Designing a minibinder against a DNA repair methyltransferase

How does a small helical protein recognize a surface where long, charged side chains stand beside alanines, glycines and exposed backbone? Charged groups are costly to take out of water, and small residues offer little to grip. This site on the methylated-DNA--protein-cysteine methyltransferase from Alteromonadaceae poses both problems.

Target sequence: MIKSNDFVEYLDSKFGTLEVSADQVGITAIRFVDDQVKLPNKSVFTQQAVAQLDEYFAGKRTHFNLSLNPKGTDFQHQVWRQLVTIGYGKTCSYAAIAKAINNPKAVRAVGAANGRNPLTIVVPCHRVIGSNGKLTGYAWGTSIKAGLLELEKSVV

Starting binder, built from two helices: LSEEEKEFIYEEYLFMAEFVFSMFIMEMEEKLEKLKKSKDKEEKKKILKEMAEDYEDFLEEQRNLFKDFLKQMAQ

Computed backbone of the complex, before any changes:
């Protein structure tokens, strides 16, 4: 849902600035931004997400416990729900995701949905890799994807 | 669904359908390059068979995306 009373908070990280957005139901977006173009307007949801993301970047958190309300098509939601099942420090292929949603031929569509993930890190699109191990199809670039994967491996 | 929600779903469907199509074209271009460089008759037959199978997979992918879109728009 797009509403005029959205909440927003910012978090600096070693990979860049994250913008965390929420509505009255839960977190609607987490994305890397160049500038803080909105005036912060905190909620319990944005405060919880920023705190948990801080812990994640410090290597102290391996899973998130947040209320999420991303917008998407039914297919996108199927993919994103499956992404959440990929464990911290682990990876999964696009083809494995397609199989897991009972749509084994939909590998390209899974890639599209993975790249449109509105909730970076919390929905772990960075943990999906090509079948040959390539770091492709990440919305924020392969450098950030590699950095996130390295962070997770250094803790395990 | 509100009119804004319908427009969002429509735009996301179009994005995914275009992405799937673009990826299919790129993969076909790669196979066509392999076909042009191949000098082995059996390798050529294998590439052509893979192209035909991949085309069928692509069609099913597009059909399922559209079906999901229609189902969601009917809500």
């Amino acid at each position: 849902m797009i509403k005029s009373n959205d909440f927003v908070e910012y978090l600096d990280s070693k990979f860049g600035t994250l913008e965390v957005s929420a509505d009255q139901v839960g977190i609607t977006a987490i994305r890397f931004v160049d500038d803080q173009v909105k005036l912060p307007n905190k909620s319990v949801f944005t405060q919880q997400a920023v705190a948990q993301l801080d812990e994640y970047f410090a290597g102290k958190r391996t899973h998130f416990n947040l209320s999420l309300n991303p917008k998407g098509t039914d297919f996108q939601h199927q993919v994103w729900r499956q992404l959440v099942t990929i464990g911290y420090g682990k990876t999964c292929s696009y083809a494995a995701i397609a199989k897991a949603i009972n749509n084994p031929k939909a590998v390209r569509a899974v890639g599209a949905a993975n790249g449109r993930n509105p909730l970076t890190i919390v929905v772990p699109c960075h943990r999906v890799i090509g079948s040959n191990g390539k770091l492709t199809g990440y919305a924020w670039g392969t450098s950030i994807k590699a950095g996130l994967l390295e962070l997770e491996k250094s803790v395990v | 669904l509100s009119e804004e929600e319908k427009e969002f779903i429509y735009e996301e469907y179009l994005f995914m359908a275009e992405f799937v199509f673009s990826m299919f074209i790129m993969e076909m271009e790669e196979k066509l390059e392999k076909l042009k460089k191949s000098k082995d008759k059996e390798e050529k037959k294998k590439i052509l068979k893979e192209m035909a199978e991949d085309y069928e997979d692509f069609l099913e992918e597009q059909r399922n995306l559209f079906k999901d879109f229609l189902k969601q728009m009917a809500q």

None of these binders has been made or tested, so every structure and outcome is a prediction. Each mutant is compared with the parent sequence, the best design up to that point.

1. The binder's E12, in the first helix, hydrogen-bonds to target Q76 and forms a salt bridge with target R116. What follows from E to D at position 12? The mutant ranks lower and is set aside. It has no reliable docked position, but since the charge is unchanged, the likely cause is aspartate's shorter reach.

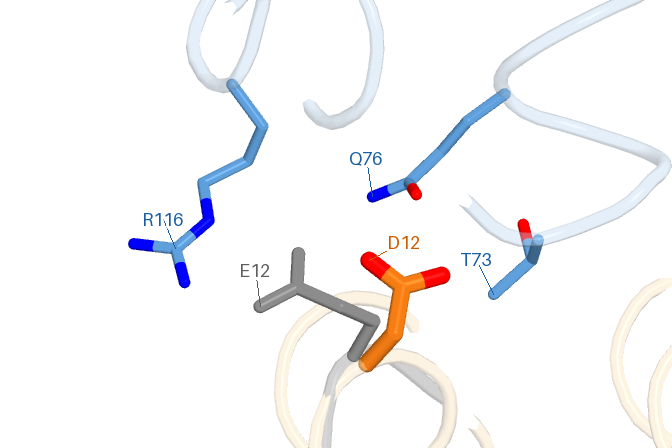
E to D at position 12, overlaid on the parent pose, with the old side chain gray, the new one orange and target T73, Q76 and R116 blue. Only one of the repeated predictions is pictured each time, with dashes for its possible hydrogen bonds; the discussion ignores those that don't recur across predictions.

2. Binder V20 rests against target R108 and A109. What does V to K at position 20 do? It is expected to reduce affinity, so valine stays. The mutant's placement is uncertain; a long, positive side chain probably fits poorly beside the target's arginine.

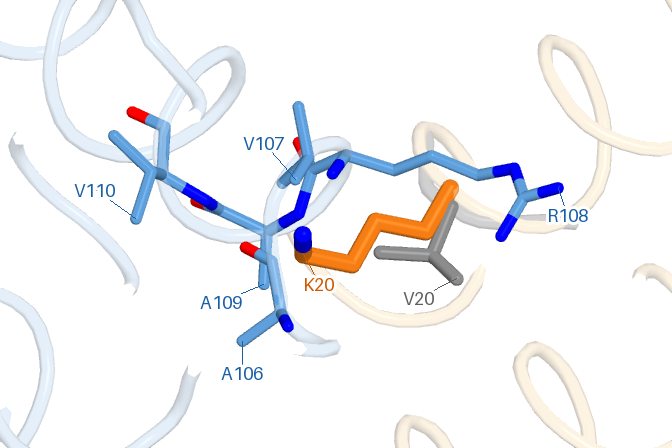
V to K at position 20, overlaid on the parent pose near target R108 and A109.

3. How about V to R at position 20, at that same contact, with F to I at position 58, where the second helix grazes target R108? This mutant ranks far lower and is dropped. No dependable complex emerges. Crowding and repulsion are plausible again, though losing the phenylalanine may also unsettle the binder's fold.

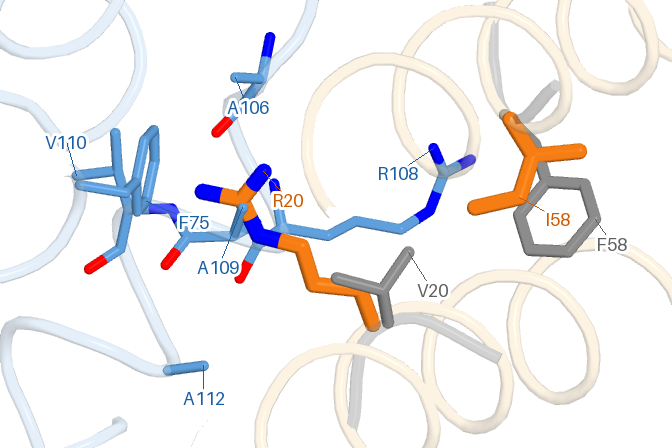
V to R at position 20 and F to I at position 58, overlaid on the parent pose near target R108 and A109.

4. Binder D54, in the second helix, forms a salt bridge with target R108. Does D to E at position 54 matter? The ranking hardly moves, and the parent sequence stands. Glutamate only brushes the arginine, suggesting that this bridge contributes little.

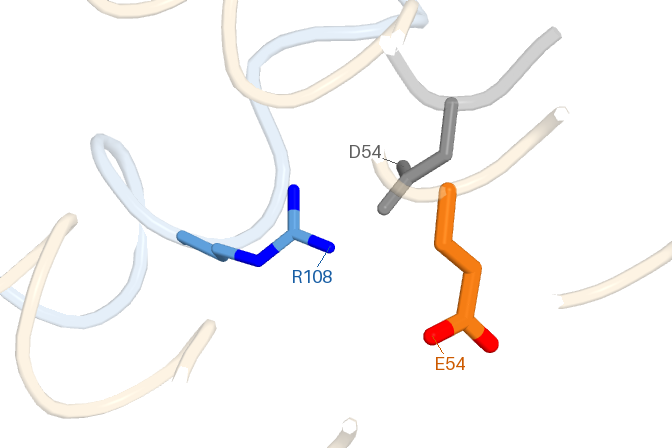
D to E at position 54, beside target R108.

5. Binder F15 lies against target R116. What comes of adding a hydroxyl, with F to Y at position 15? The modelled interface improves, and this becomes the parent sequence. Tyrosine keeps the old contact and reaches target A112, while binder E12 now also packs against target R116. A ring with a polar tip may suit this partly charged surface.

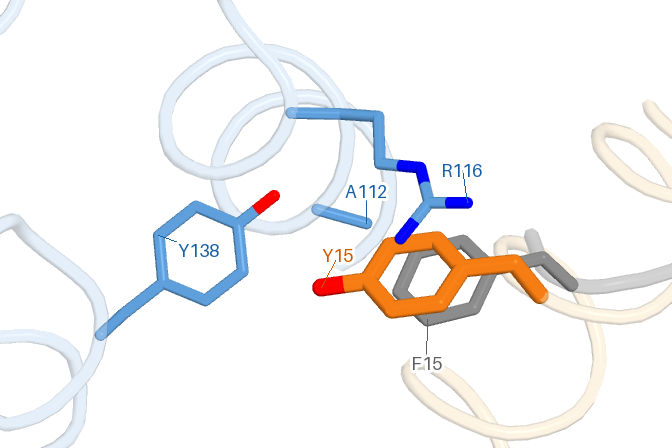
F to Y at position 15, with target A112, R116 and Y138.

6. What if the side chain touching target R108 and A109 shrinks, through V to A at position 20? The mutant is expected to be a weaker binder and is not kept. Alanine retains R108 but loses A109. Other contacts shift both ways, including the loss of a salt bridge from binder E60 to target K105. Valine seems to supply suitable bulk without positive charge.

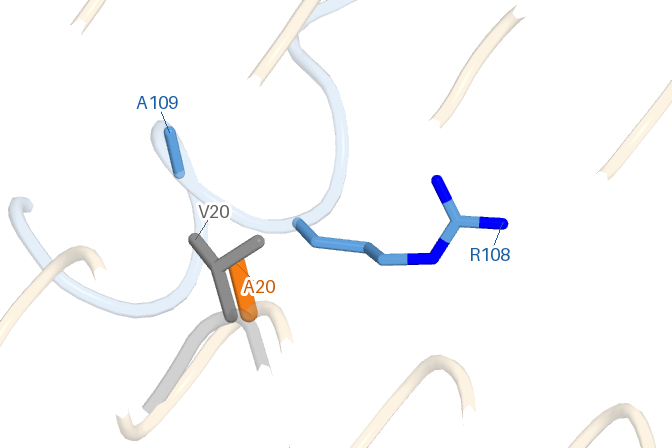
V to A at position 20, facing target R108 and A109.

7. Binder F19 covers target G111 and A112, while binder Q72 touches target T73 and D74 and hydrogen-bonds to the latter. What happens with F to Y at position 19 and Q to E at position 72? The pair is expected to enhance affinity, and both are carried forward. Tyrosine covers the same patch; glutamate keeps the packing and backbone hydrogen bond, but loses another bond to D74 and brings like charges together. These contacts do not explain the gain.

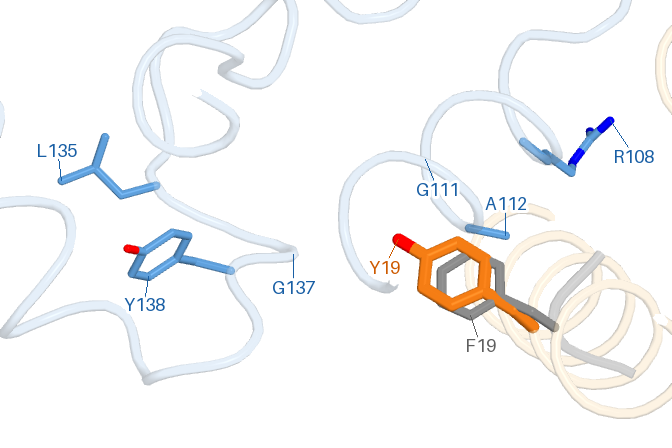
F to Y at position 19, near target G111, A112 and G137.

8. Binder M16 nestles among target F75, A109, A112 and A113, binder D54 now skims target R108, and binder E72 meets target T73 and D74. Where do M to L at position 16, D to Y at position 54 and E to N at position 72 lead? The mutant ranks far lower and is discarded. It cannot be placed reliably, so leucine's branching, tyrosine's bulk and asparagine's shorter reach all remain possible causes.

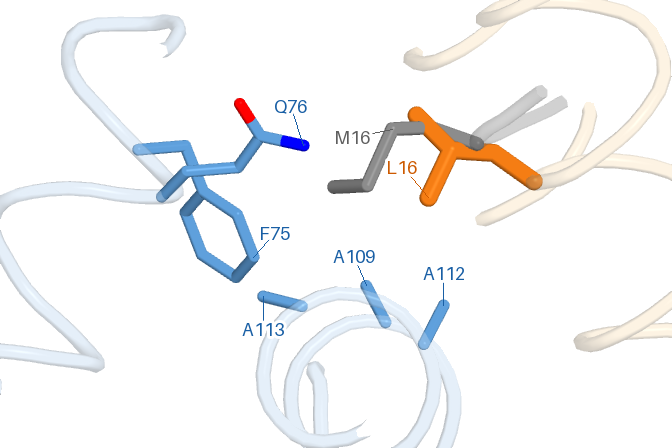
M to L at position 16, among target F75, A109, A112 and A113.

9. Binder E61 forms a salt bridge with target R108 and hydrogen-bonds to the backbone of target V107, R108 and A109. What of E to W at position 61, with D to N at position 54 on the arginine's fringe? This is expected to be a much weaker binder, and the parent sequence stays. No convincing pose is found. Tryptophan cannot accept hydrogen bonds as a carboxylate does, a likely cause, although the mutations are not separated.

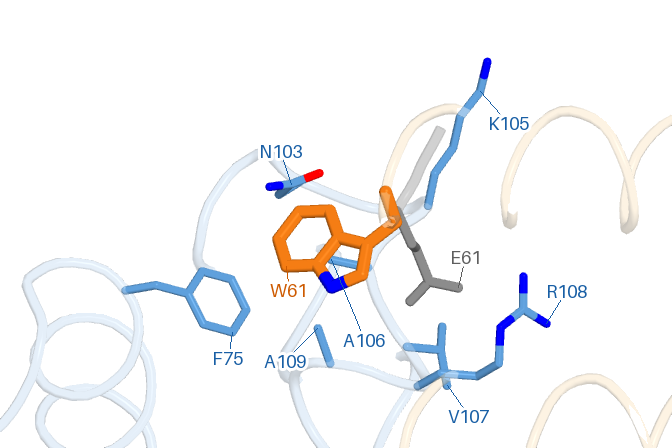
E to W at position 61, near target K105 through A109.

10. Binder D68 lightly touches target F75, and binder E72 bonds to the backbone of target D74. How do D to T at position 68 and E to S at position 72 fare? The modelled interface deteriorates sharply, and neither is kept. Both new residues lack lasting target contacts, suggesting that this end of the helix loses its hold.

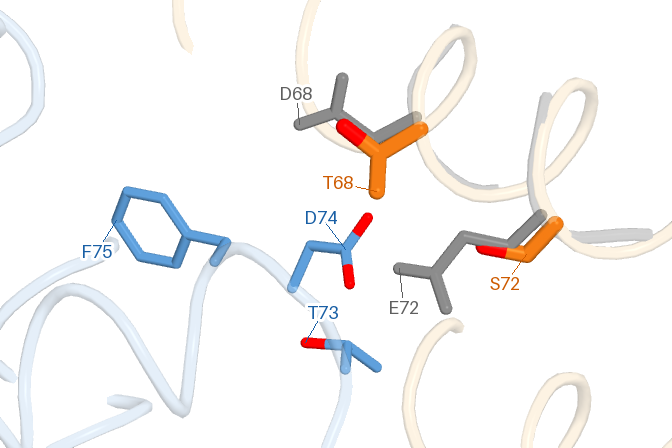
D to T at position 68 and E to S at position 72, with target T73, D74 and F75.

11. Suppose the glutamates bonded to the target backbone around R108 and D74 become amides: what do E to Q at position 61 and E to Q at position 72 bring? The mutant ranks lower, so both glutamates remain. Each glutamine still bonds to backbone, but position 61 loses its salt bridge with target R108. That charge probably matters, though position 72 may share responsibility.

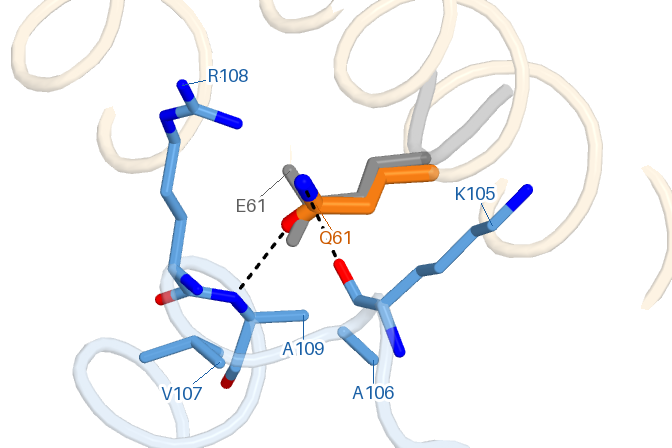
E to Q at position 61, beside target K105 through A109.

12. Binder F24 leans on target R108, which binder F58 only grazes. What is the effect of F to Y at position 24 and F to Y at position 58? The mutant is expected to be a stronger binder and becomes the parent sequence. Its contacts are unchanged and offer no explanation, although hydroxyls might suit the arginine's polar surroundings.

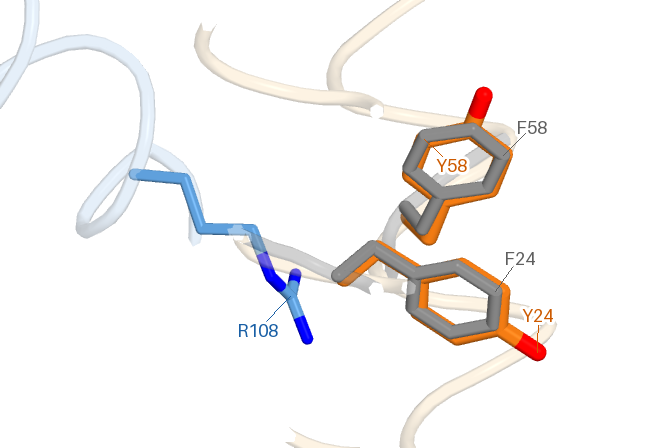
F to Y at positions 24 and 58, with target R108.

13. Binder D40 sits in the loop, without sustained target contact. Does D to S at position 40 make a difference? Predicted affinity stays about level, and the mutation is not adopted. Serine also stays clear of the target, which probably accounts for the tolerance.

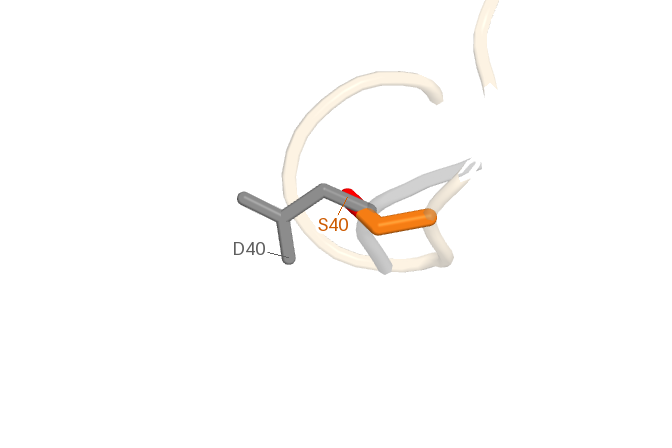
D to S at position 40, with no target residue close enough to draw.

14. Binder M16 contacts target F75, A109, A112 and A113, binder M23 touches target R108, and binder M28 has no regular target partner. What results from M to T at position 16, M to E at position 23 and M to K at position 28? The mutant ranks higher, and all three enter the parent sequence. Threonine keeps only A109 and A112, glutamate lies against R108, and lysine stays off the target. Binder Y15 loses target A112, and binder E61 loses its bond to target V107. Extra negative charge near the arginine may outweigh these losses, but no mutation can be credited alone.

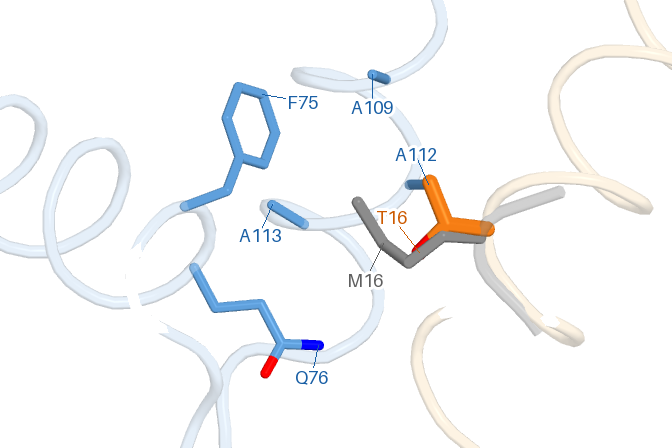
M to T at position 16, among target F75, A109, A112 and A113.

15. Neither F21 nor K71 of the binder steadily touches the target. What about F to T at position 21 with K to R at position 71? The mutant ranks about the same, leaving the parent sequence in place. Binder E12 gains packing against target Q76, but both new residues remain outside the interface, presumably limiting their influence.

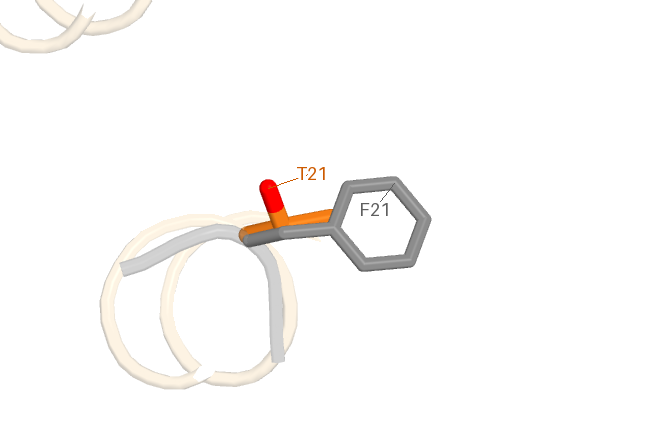
F to T at position 21, with no target residue within drawing range.

16. Binder I9 just reaches target T73, while binder E53 has no persistent target contact. What do I to L at position 9 and E to K at position 53 change? Expected affinity is much the same, and neither is retained. Leucine settles against T73, lysine finds no target partner, and binder E30 gains a salt bridge with target K134. Such peripheral contacts apparently add little.

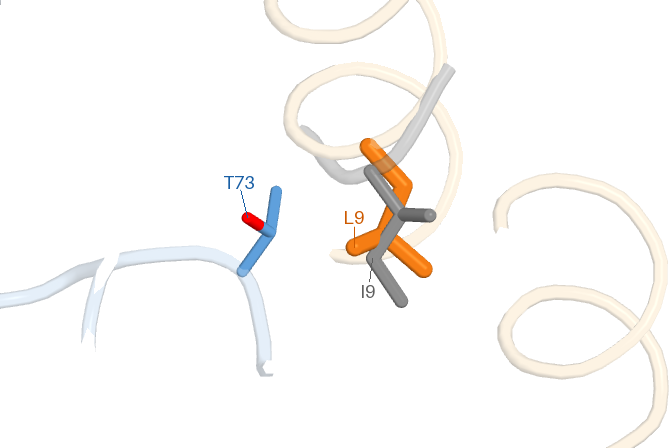
I to L at position 9, beside target T73.

The best design overall is mutant 14, which ranks far higher than the start and has a confidently predicted interface. It carries tyrosines at positions 15, 19, 24 and 58, together with T16, E23, K28 and E72.

Final sequence: LSEEEKEFIYEEYLYTAEYVFSEYIMEKEEKLEKLKKSKDKEEKKKILKEMAEDYEDYLEEQRNLFKDFLKEMAQ

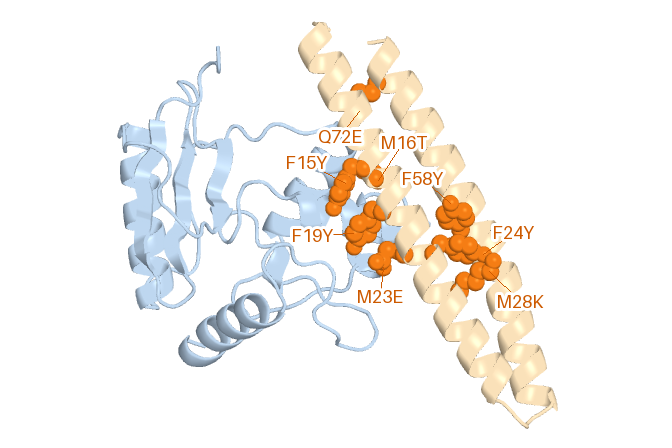
The final complex, with the target pale blue, the binder pale orange and side chains that differ from the start as orange spheres.

So what does this target want? The predictions favor surrounding target R108 with acidic and aromatic side chains: binder E27 and E61 form salt bridges with it, while E23 and Y24 lie against it. Binder E61 also bonds to the nearby target backbone, and binder D57 pairs with target K105.

Over the target's alanine and glycine patch, they favor a compact valine at binder position 20 and a ring at 19, with threonine accommodated at 16. Target R116 is best served by glutamate at binder position 12 and tyrosine at 15, the latter being the only gain traced to a single mutation. At the edge, binder F8 covers target K71 and G72, and a long polar side chain at binder position 72 reaches the backbone of target D74.

Within the binder, the predictions argue against shortening E12 and against shrinking V20 or making it positive. Less directly, from combined mutations, they disfavor replacing E61 or shortening E72. Mutations confined to the loop or the margins leave predicted affinity largely unchanged.